Substitutions in a minibinder against a bacterial phosphatase-family protein

The target was a bacterial phosphatidic acid phosphatase type 2/haloperoxidase domain-containing protein.

Target sequence: MRQAIIALLLVGCWLPAQTAQAASDVEVAGDILQVLIPSIGFGATLYLDDDQGRDQFLQSFASTVVITQVLKYSINRERPNGGSQSFPSGHTSAAFQGAAFIHARFGLSYAIPAYIGAAFVGYSRVESNKHYNSDVFAGALIGSLSAFYFSDPYNGISMQPKASQSGYGAQLSVAW

Starting binder sequence: MKEEFKLFMNLMVFQLLASDDVVKVGVYDEEDTLEYYFKKKSGVTIIAYFDEKDRSFTVKFYA

The two are predicted to dock like this:
């Protein structure tokens, strides 16, 4: 049986995003974390062979996406940058769903770094002029409430995340 | 698990495309593996790779 390896990425230096026309480092980091945080939640269910947790993750992620998109179409709020569908923030709802899932399923101590990352995702949207603070707050609520609605605490094996960083970019790897 | 990974990624794609946040999406679906490629408008490239035979899930970020 293959050794299950959980690799958590330590947030390090983001060197290659510094071209003259590239998005700000804040926007880039937010885009990474928006995908990374839910991926950690999903990956934990693979590592622990947690079939129930994986179902709960998918239910809460699907609910987060659906609620976010329905509200975006129904409300169609103008963004600070003039674009459309500002309310609620999709980046923020996805990130907070991931963090709150880790919290609800695996405990707060594992979730603290994910909540910090998810809060940064919300900040990155306001700083990039893509959303208002209220869009971000609503996104955080949608993701968090969806996660807690569907998820039960995991009883059993303690998970110890491991991280490696080998230079350019960032990586999450899970083996089971 | 491949189908669960596929659902997770398809929901992510749907959210990104609906939000006009993605320049390009690539999906490579083979018998034991599934790979998603995202290029975001910010310049971030994301490659999510699932291998059921090797029992591994990898996400790589390039900026």
């Amino acid at each position: 049986m293959r050794q299950a390896i959980i690799a958590l990425l330590l947030v390090g230096c983001w060197l290659p995003a510094q071209t003259a026309q590239a998005a700000s480092d804040v926007e880039v980091a937010g885009d990474i974390l928006q995908v990374l945080i839910p991926s950690i939640g999903f990956g934990a269910t693979l590592y622990l062979d947690d079939d129930q947790g994986r179902d709960q993750f998918l239910q809460s992620f699907a609910s987060t996406v659906v609620i976010t998109q329905v509200l975006k179409y129904s409300i169609n709020r103008e963004r600070p940058n003039g674009g459309s569908q500002s309310f609620p923030s999709g980046h923020t709802s996805a990130a907070f769903q991931g963090a709150a899932f880790i919290h609800a399923r695996f405990g707060l101590s594992y979730a603290i770094p994910a909540y910090i990352g998810a809060a940064f995702v919300g900040y990155s949207r306001v700083e990039s002029n893509k959303h208002y603070n209220s869009d971000v707050f609503a996104g955080a609520l949608i993701g968090s409430l969806s996660a807690f609605y569907f998820s039960d605490p995991y009883n059993g094996i303690s998970m110890q995340p491991k991280a490696s960083q080998s230079g350019y970019g960032a990586q999450l790897s899970v083996a089971w | 698990m491949k189908e669960e990974f596929k659902l997770f990624m398809n929901l992510m794609v749907f959210q990104l495309l609906a939000s006009d946040d993605v320049v390009k999406v690539g999906v490579y679906d083979e018998e034991d593996t599934l790979e998603y490629y995202f290029k975001k408008k910010s310049g971030v490239t994301i490659i999510a790779y699932f291998d059921e035979k090797d029992r591994s899930f990898t996400v790589k970020f390039y900026a």

All structures and outcomes described here are computed predictions, and none was measured in an experiment.

After the substitutions isoleucine 46 to lysine and threonine 58 to serine, the interface was predicted to be about as stable as before. On the binder's third strand, Lys46 kept isoleucine's contact with target Val35 and added a salt bridge to target Asp31. Losses may have offset this: binder Lys40 gave up hydrogen bonds to target Gln34 and His91, and Ser58 left target Gln171. The starting design remained the template, the best design so far and the basis of the next mutant.

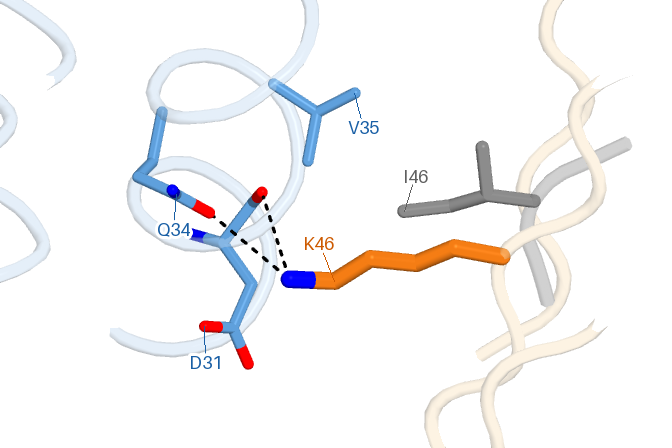
Isoleucine 46 to lysine near target Asp31, Gln34 and Val35, with the old side chain gray, the new one orange and target residues blue. Each close-up shows one of several predicted models, with close polar atoms joined by dashes; a bond that most other predictions lack is treated as absent in the text.

The binder was next changed by lysine 60 to tyrosine and tyrosine 62 to methionine, with no net effect on predicted binding. These fourth-strand positions lost their respective contacts with target Gln171 and Tyr168, which suggested that neither contact contributed much. The template stayed.

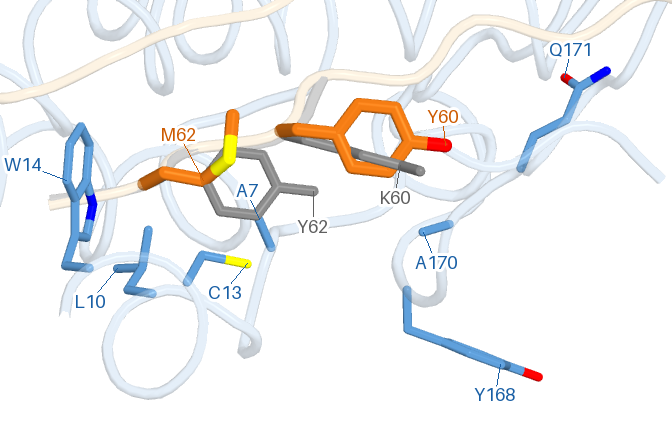
Lysine 60 to tyrosine and tyrosine 62 to methionine, with target Tyr168, Ala170 and Gln171.

Glutamate 4 to aspartate with serine 19 to glutamate appeared beneficial to modelled binding. Both lay in the binder's helix. The shorter Asp4 preserved the salt bridge to target Arg54 and the contact with Leu58, and also met target Phe42. Glu19 reached target Lys72 and Gly90, where serine had had no lasting partner. Either substitution could have been responsible, and both entered the template.

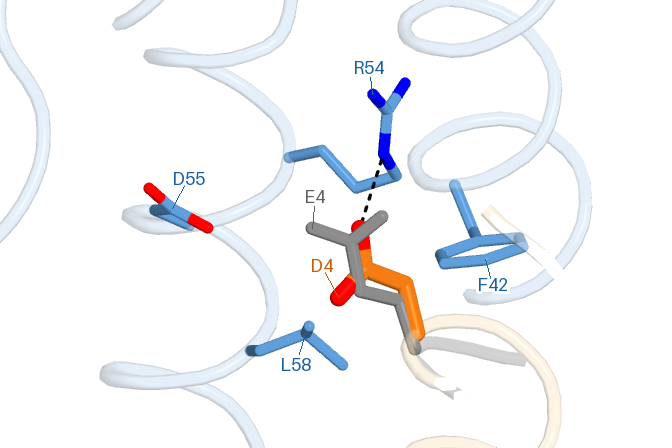
Glutamate 4 to aspartate, with target Phe42, Arg54, Asp55 and Leu58.

The interface after aspartate 4 to glutamate, phenylalanine 8 to isoleucine and alanine 18 to valine was predicted to be far less stable. On the binder's helix, Phe8 had nestled among target Pro38, Ser39, Phe42, Phe57 and Phe61. Isoleucine gained target Leu58 but lost Pro38 and Ser39, so a smaller, branched side chain probably filled this aromatic pocket poorly. However, Glu4 also lost target Phe42 and Leu58, while Val18 stayed against target Gln69. None was kept.

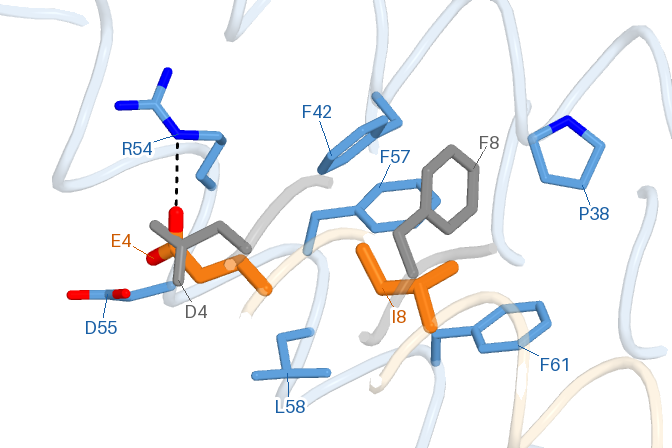
Phenylalanine 8 to isoleucine and aspartate 4 to glutamate, with target Pro38, Phe42, Arg54, Phe57 and Phe61.

The helix was then changed by glutamine 15 to asparagine, leucine 16 to isoleucine and alanine 18 to glycine, and predicted binding was enhanced. Asn15 retained contact with target Val65 and a hydrogen bond to the backbone of target Gly90, while Ile16 and Gly18 only grazed the target. New hydrogen bonds joined the backbone of binder Phe14 to target Gln69, and binder Glu19 to target His91. Smaller residues at 15 and 18 may have let the helix settle closer. This mutant became the template.

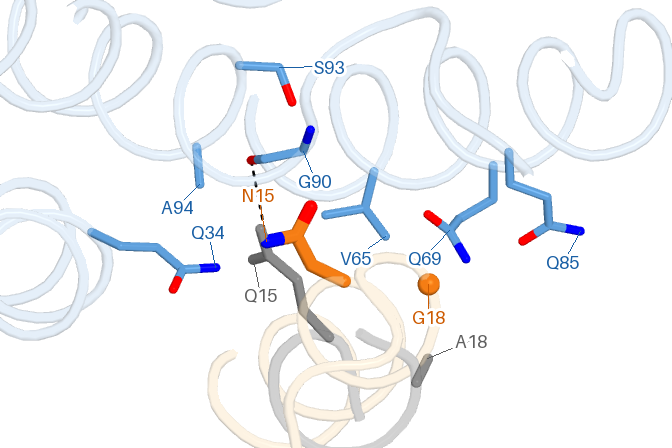
Glutamine 15 to asparagine and alanine 18 to glycine, with target Gln34, Val65, Gln69 and Gly90.

Together, methionine 1 to proline, phenylalanine 5 to valine and alanine 63 to glutamine appeared beneficial in the prediction. At the binder's amino terminus, Pro1 kept target Leu46 but released Arg54, and in the helix Val5 still touched target Phe42. At the other terminus, Gln63 rested against target Val28, which alanine had only brushed. That contact may have helped, though others were lost and the gain had no clear explanation. All three were carried forward.

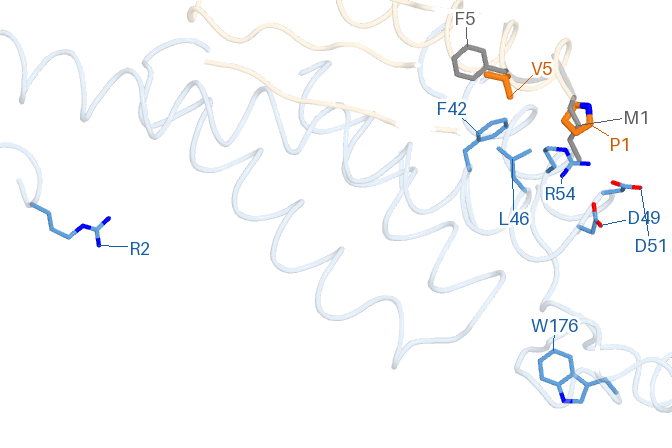
Methionine 1 to proline and phenylalanine 5 to valine, with target Phe42, Leu46 and Arg54.

After aspartate 4 to alanine and phenylalanine 8 to isoleucine, the modelled interface was less stable, and the template was retained. Ala4 could not form the salt bridge to target Arg54, and Ile8 again failed to reach target Pro38 and Ser39. This fitted a preference for phenylalanine, but position 4 had changed alongside it both times, so their effects could not be separated.

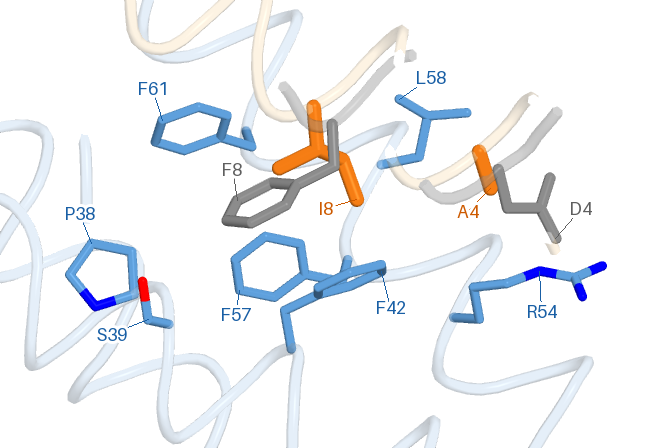
Phenylalanine 8 to isoleucine and aspartate 4 to alanine, with target Pro38, Ser39, Phe42 and Arg54.

The binder was changed by glutamate 19 to aspartate and lysine 40 to leucine, and no net effect on binding was predicted. Glu19 had formed salt bridges with target Lys72 and Arg125, whereas Asp19 paired with Lys72 and Arg79, so this basic patch seemed to accept either acid. On the second strand, Leu40 still touched target Asp31 but lacked lysine's salt bridge. Neither was adopted.

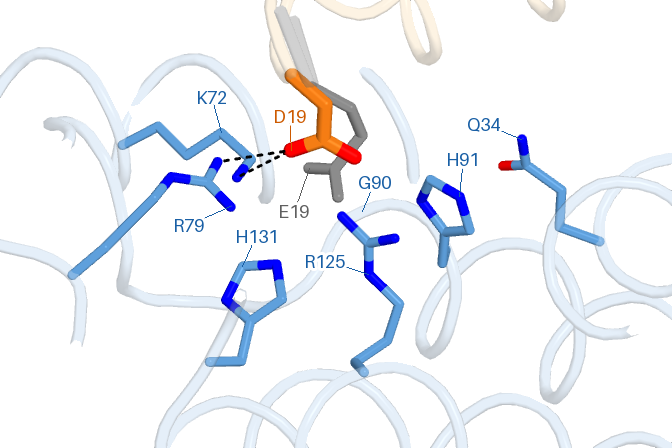
Glutamate 19 to aspartate, with target Lys72, Arg79, His91 and Arg125.

Leucine 7 to methionine with glycine 26 to glutamate appeared inconsequential for predicted binding. In the helix, Met7 offered target Leu58 a hydrophobic surface much as leucine had, and first-strand position 26 had no stable partner with either residue. The template was unchanged.

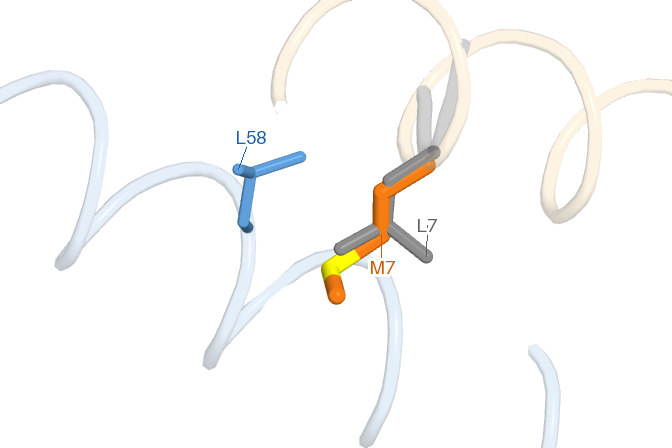
Leucine 7 to methionine, with target Leu58.

Following aspartate 21 to threonine, tyrosine 28 to glutamate and lysine 40 to leucine, the computed interface was about as stable as the template's. Thr21, in a binder loop, removed a negative charge near target Asp31 but also a hydrogen bond to target His91, possibly an even trade. Binder position 28 did not engage the target, and losing the Lys40 salt bridge again carried no evident cost. None was retained.

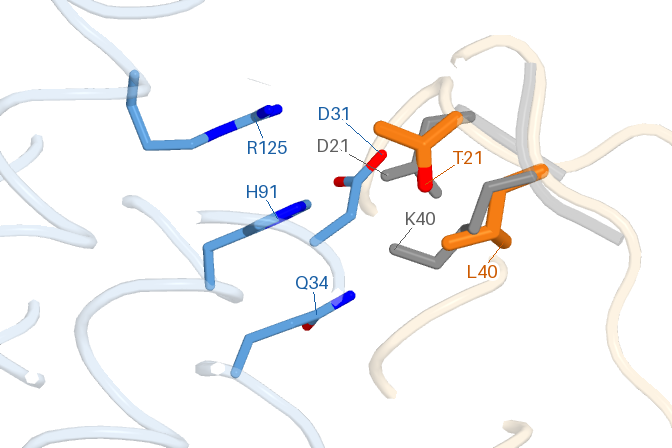
Lysine 40 to leucine and aspartate 21 to threonine, with target Asp31, Gln34, His91 and Arg125.

The next mutant carried aspartate 4 to valine, valine 5 to tyrosine and lysine 40 to tyrosine. Predicted binding was impaired, and it was set aside. Val4 kept aspartate's neighbours but lost the salt bridge to target Arg54, Tyr40 lost the one to target Asp31, and Tyr5 stayed on target Phe42. Since uncharged leucine had been tolerated at 40, the missing acid at 4 or the bulk of the tyrosines seemed likelier causes than the missing lysine charge.

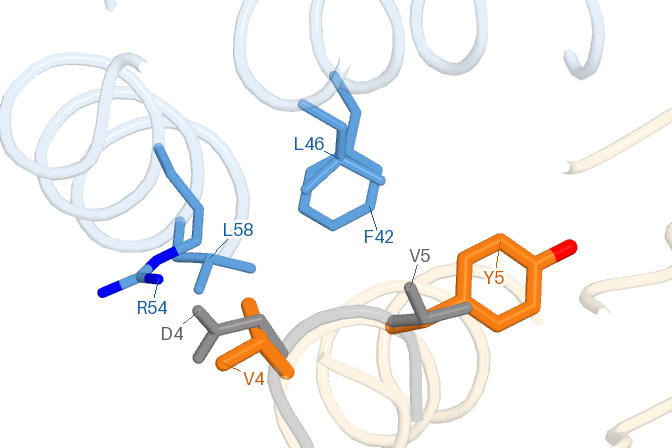
Aspartate 4 to valine and valine 5 to tyrosine, with target Phe42, Leu46, Arg54 and Leu58.

Leucine 17 to lysine, threonine 45 to isoleucine and threonine 58 to glutamate appeared to make no difference to modelled binding. These positions, on the helix and the third and fourth strands, had no persistent target contacts in the template, and afterwards Glu58 merely skimmed target Leu9. The template stood.

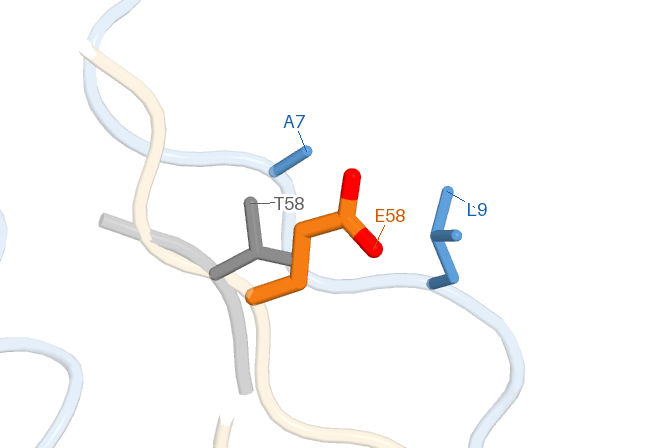
Threonine 58 to glutamate, with target Ala7 and Leu9.

The interface after leucine 7 to phenylalanine, serine 42 to tyrosine and valine 44 to tyrosine was predicted to be much less stable. The binder's loop residue Ser42 had touched target Glu27 and hydrogen-bonded to Asp31; tyrosine lay against target Ala22 and Ala23 instead. On the third strand, Tyr44 bonded to target Asp31 but lost Ile32. Although Phe7 added target Ala62, binder Glu19 lost target Gly90. The rings were perhaps too large for these sites, and the mutant was dropped.

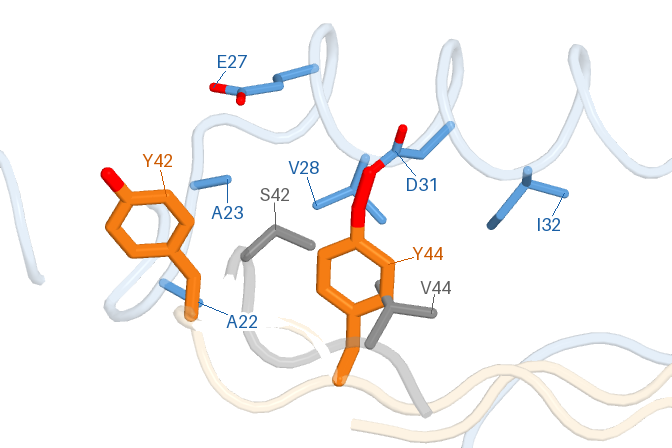
Serine 42 to tyrosine and valine 44 to tyrosine, with target Ala22, Ala23, Glu27, Val28, Asp31 and Ile32.

Changing the binder by aspartate 21 to threonine and phenylalanine 38 to isoleucine had no net effect on expected binding. Thr21 again shed both the likely repulsion from target Asp31 and the hydrogen bond to target His91. Position 38, on the second strand, stayed out of the interface. Neither entered the template.

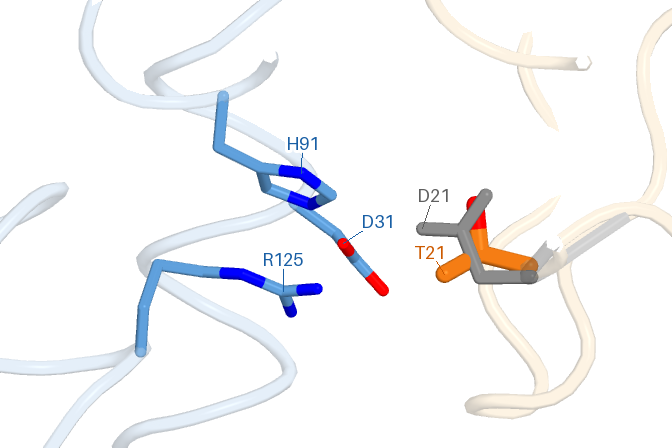
Aspartate 21 to threonine, with target Asp31, His91 and Arg125.

Valine 5 to phenylalanine, leucine 7 to phenylalanine and arginine 55 to valine appeared detrimental to predicted binding and were not kept. Phe5 still met target Phe42 and Phe7 added target Ala62, but the binder shifted, and its own Phe61 came away from target Val35 and Leu36. Extra bulk on the helix may have caused the shift. Fourth-strand position 55 had no regular target contact either way, although an indirect effect remained possible.

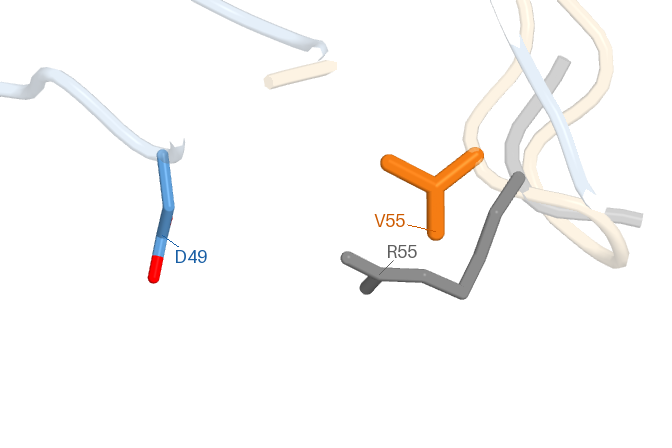
Arginine 55 to valine, with target Asp49.

With aspartate 4 to phenylalanine, leucine 11 to histidine and aspartate 21 to tyrosine, the interface was predicted to be far less stable. This mutant could not be placed reliably on the target, so its contacts were unknown. It removed the acid facing target Arg54 and put a polar ring where helix residue Leu11 had covered target Phe61 and Ala62, either of which might have hurt. The template was kept.

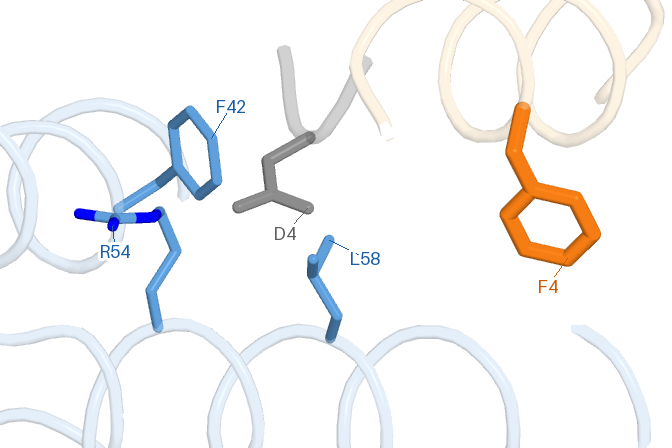
Aspartate 4 to phenylalanine, overlaid on the template's pose, with target Phe42, Arg54 and Leu58.

The binder was changed by leucine 7 to alanine and glutamate 19 to serine, leaving predicted binding about the same and the template in place. Even alanine reached target Leu58. Ser19 gave up salt bridges to target Lys72 and Arg125 and hydrogen bonds to target Gly90, His91 and His131. Such a network can be worth less than it looks, perhaps because charged groups must shed water to form it.

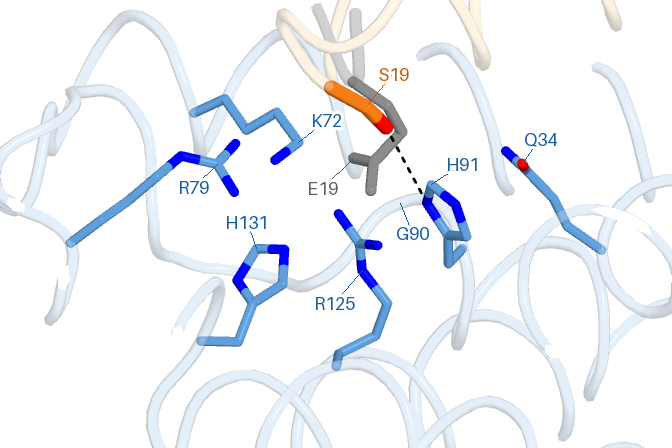
Glutamate 19 to serine, with target Lys72, Gly90, His91, Arg125 and His131.

The best design overall was therefore the template carrying Pro1, Asp4, Val5, Asn15, Ile16, Gly18, Glu19 and Gln63. It was predicted to bind far better than the starting design, and its interface was modelled with confidence.

Final binder sequence: PKEDVKLFMNLMVFNILGEDDVVKVGVYDEEDTLEYYFKKKSGVTIIAYFDEKDRSFTVKFYQ

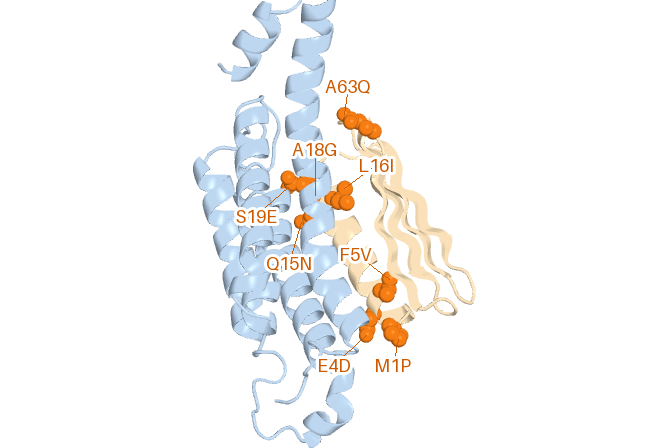
The whole final complex, with the target pale blue, the binder pale orange and side chains that differ from the start as orange spheres.

For this target, the predictions favored a binder helix with a hydrophobic face: Phe8 in the pocket lined by target Pro38, Phe42, Phe57 and Phe61, with binder Leu11 and Met12 also against target Phe61. The binder's strands extended that surface, laying Val44, Ile46 and Phe61 along target Val28, Ile32, Val35 and Leu36. Around this core, the favored binder had aspartate at 4 facing target Arg54, asparagine at 15 by target Gly90, serine at 42 by target Asp31, and small residues at 5 and 18. Because substitutions always came in groups, each individual preference was an inference.

The predictions were more permissive about the binder's charges at 19, 21 and 40, and accepted alanine, leucine or methionine at 7. They disfavored combinations that removed the acid at 4, replaced Phe8 with isoleucine, put histidine at 11, or brought large aromatic side chains to positions 5, 7, 40, 42 and 44.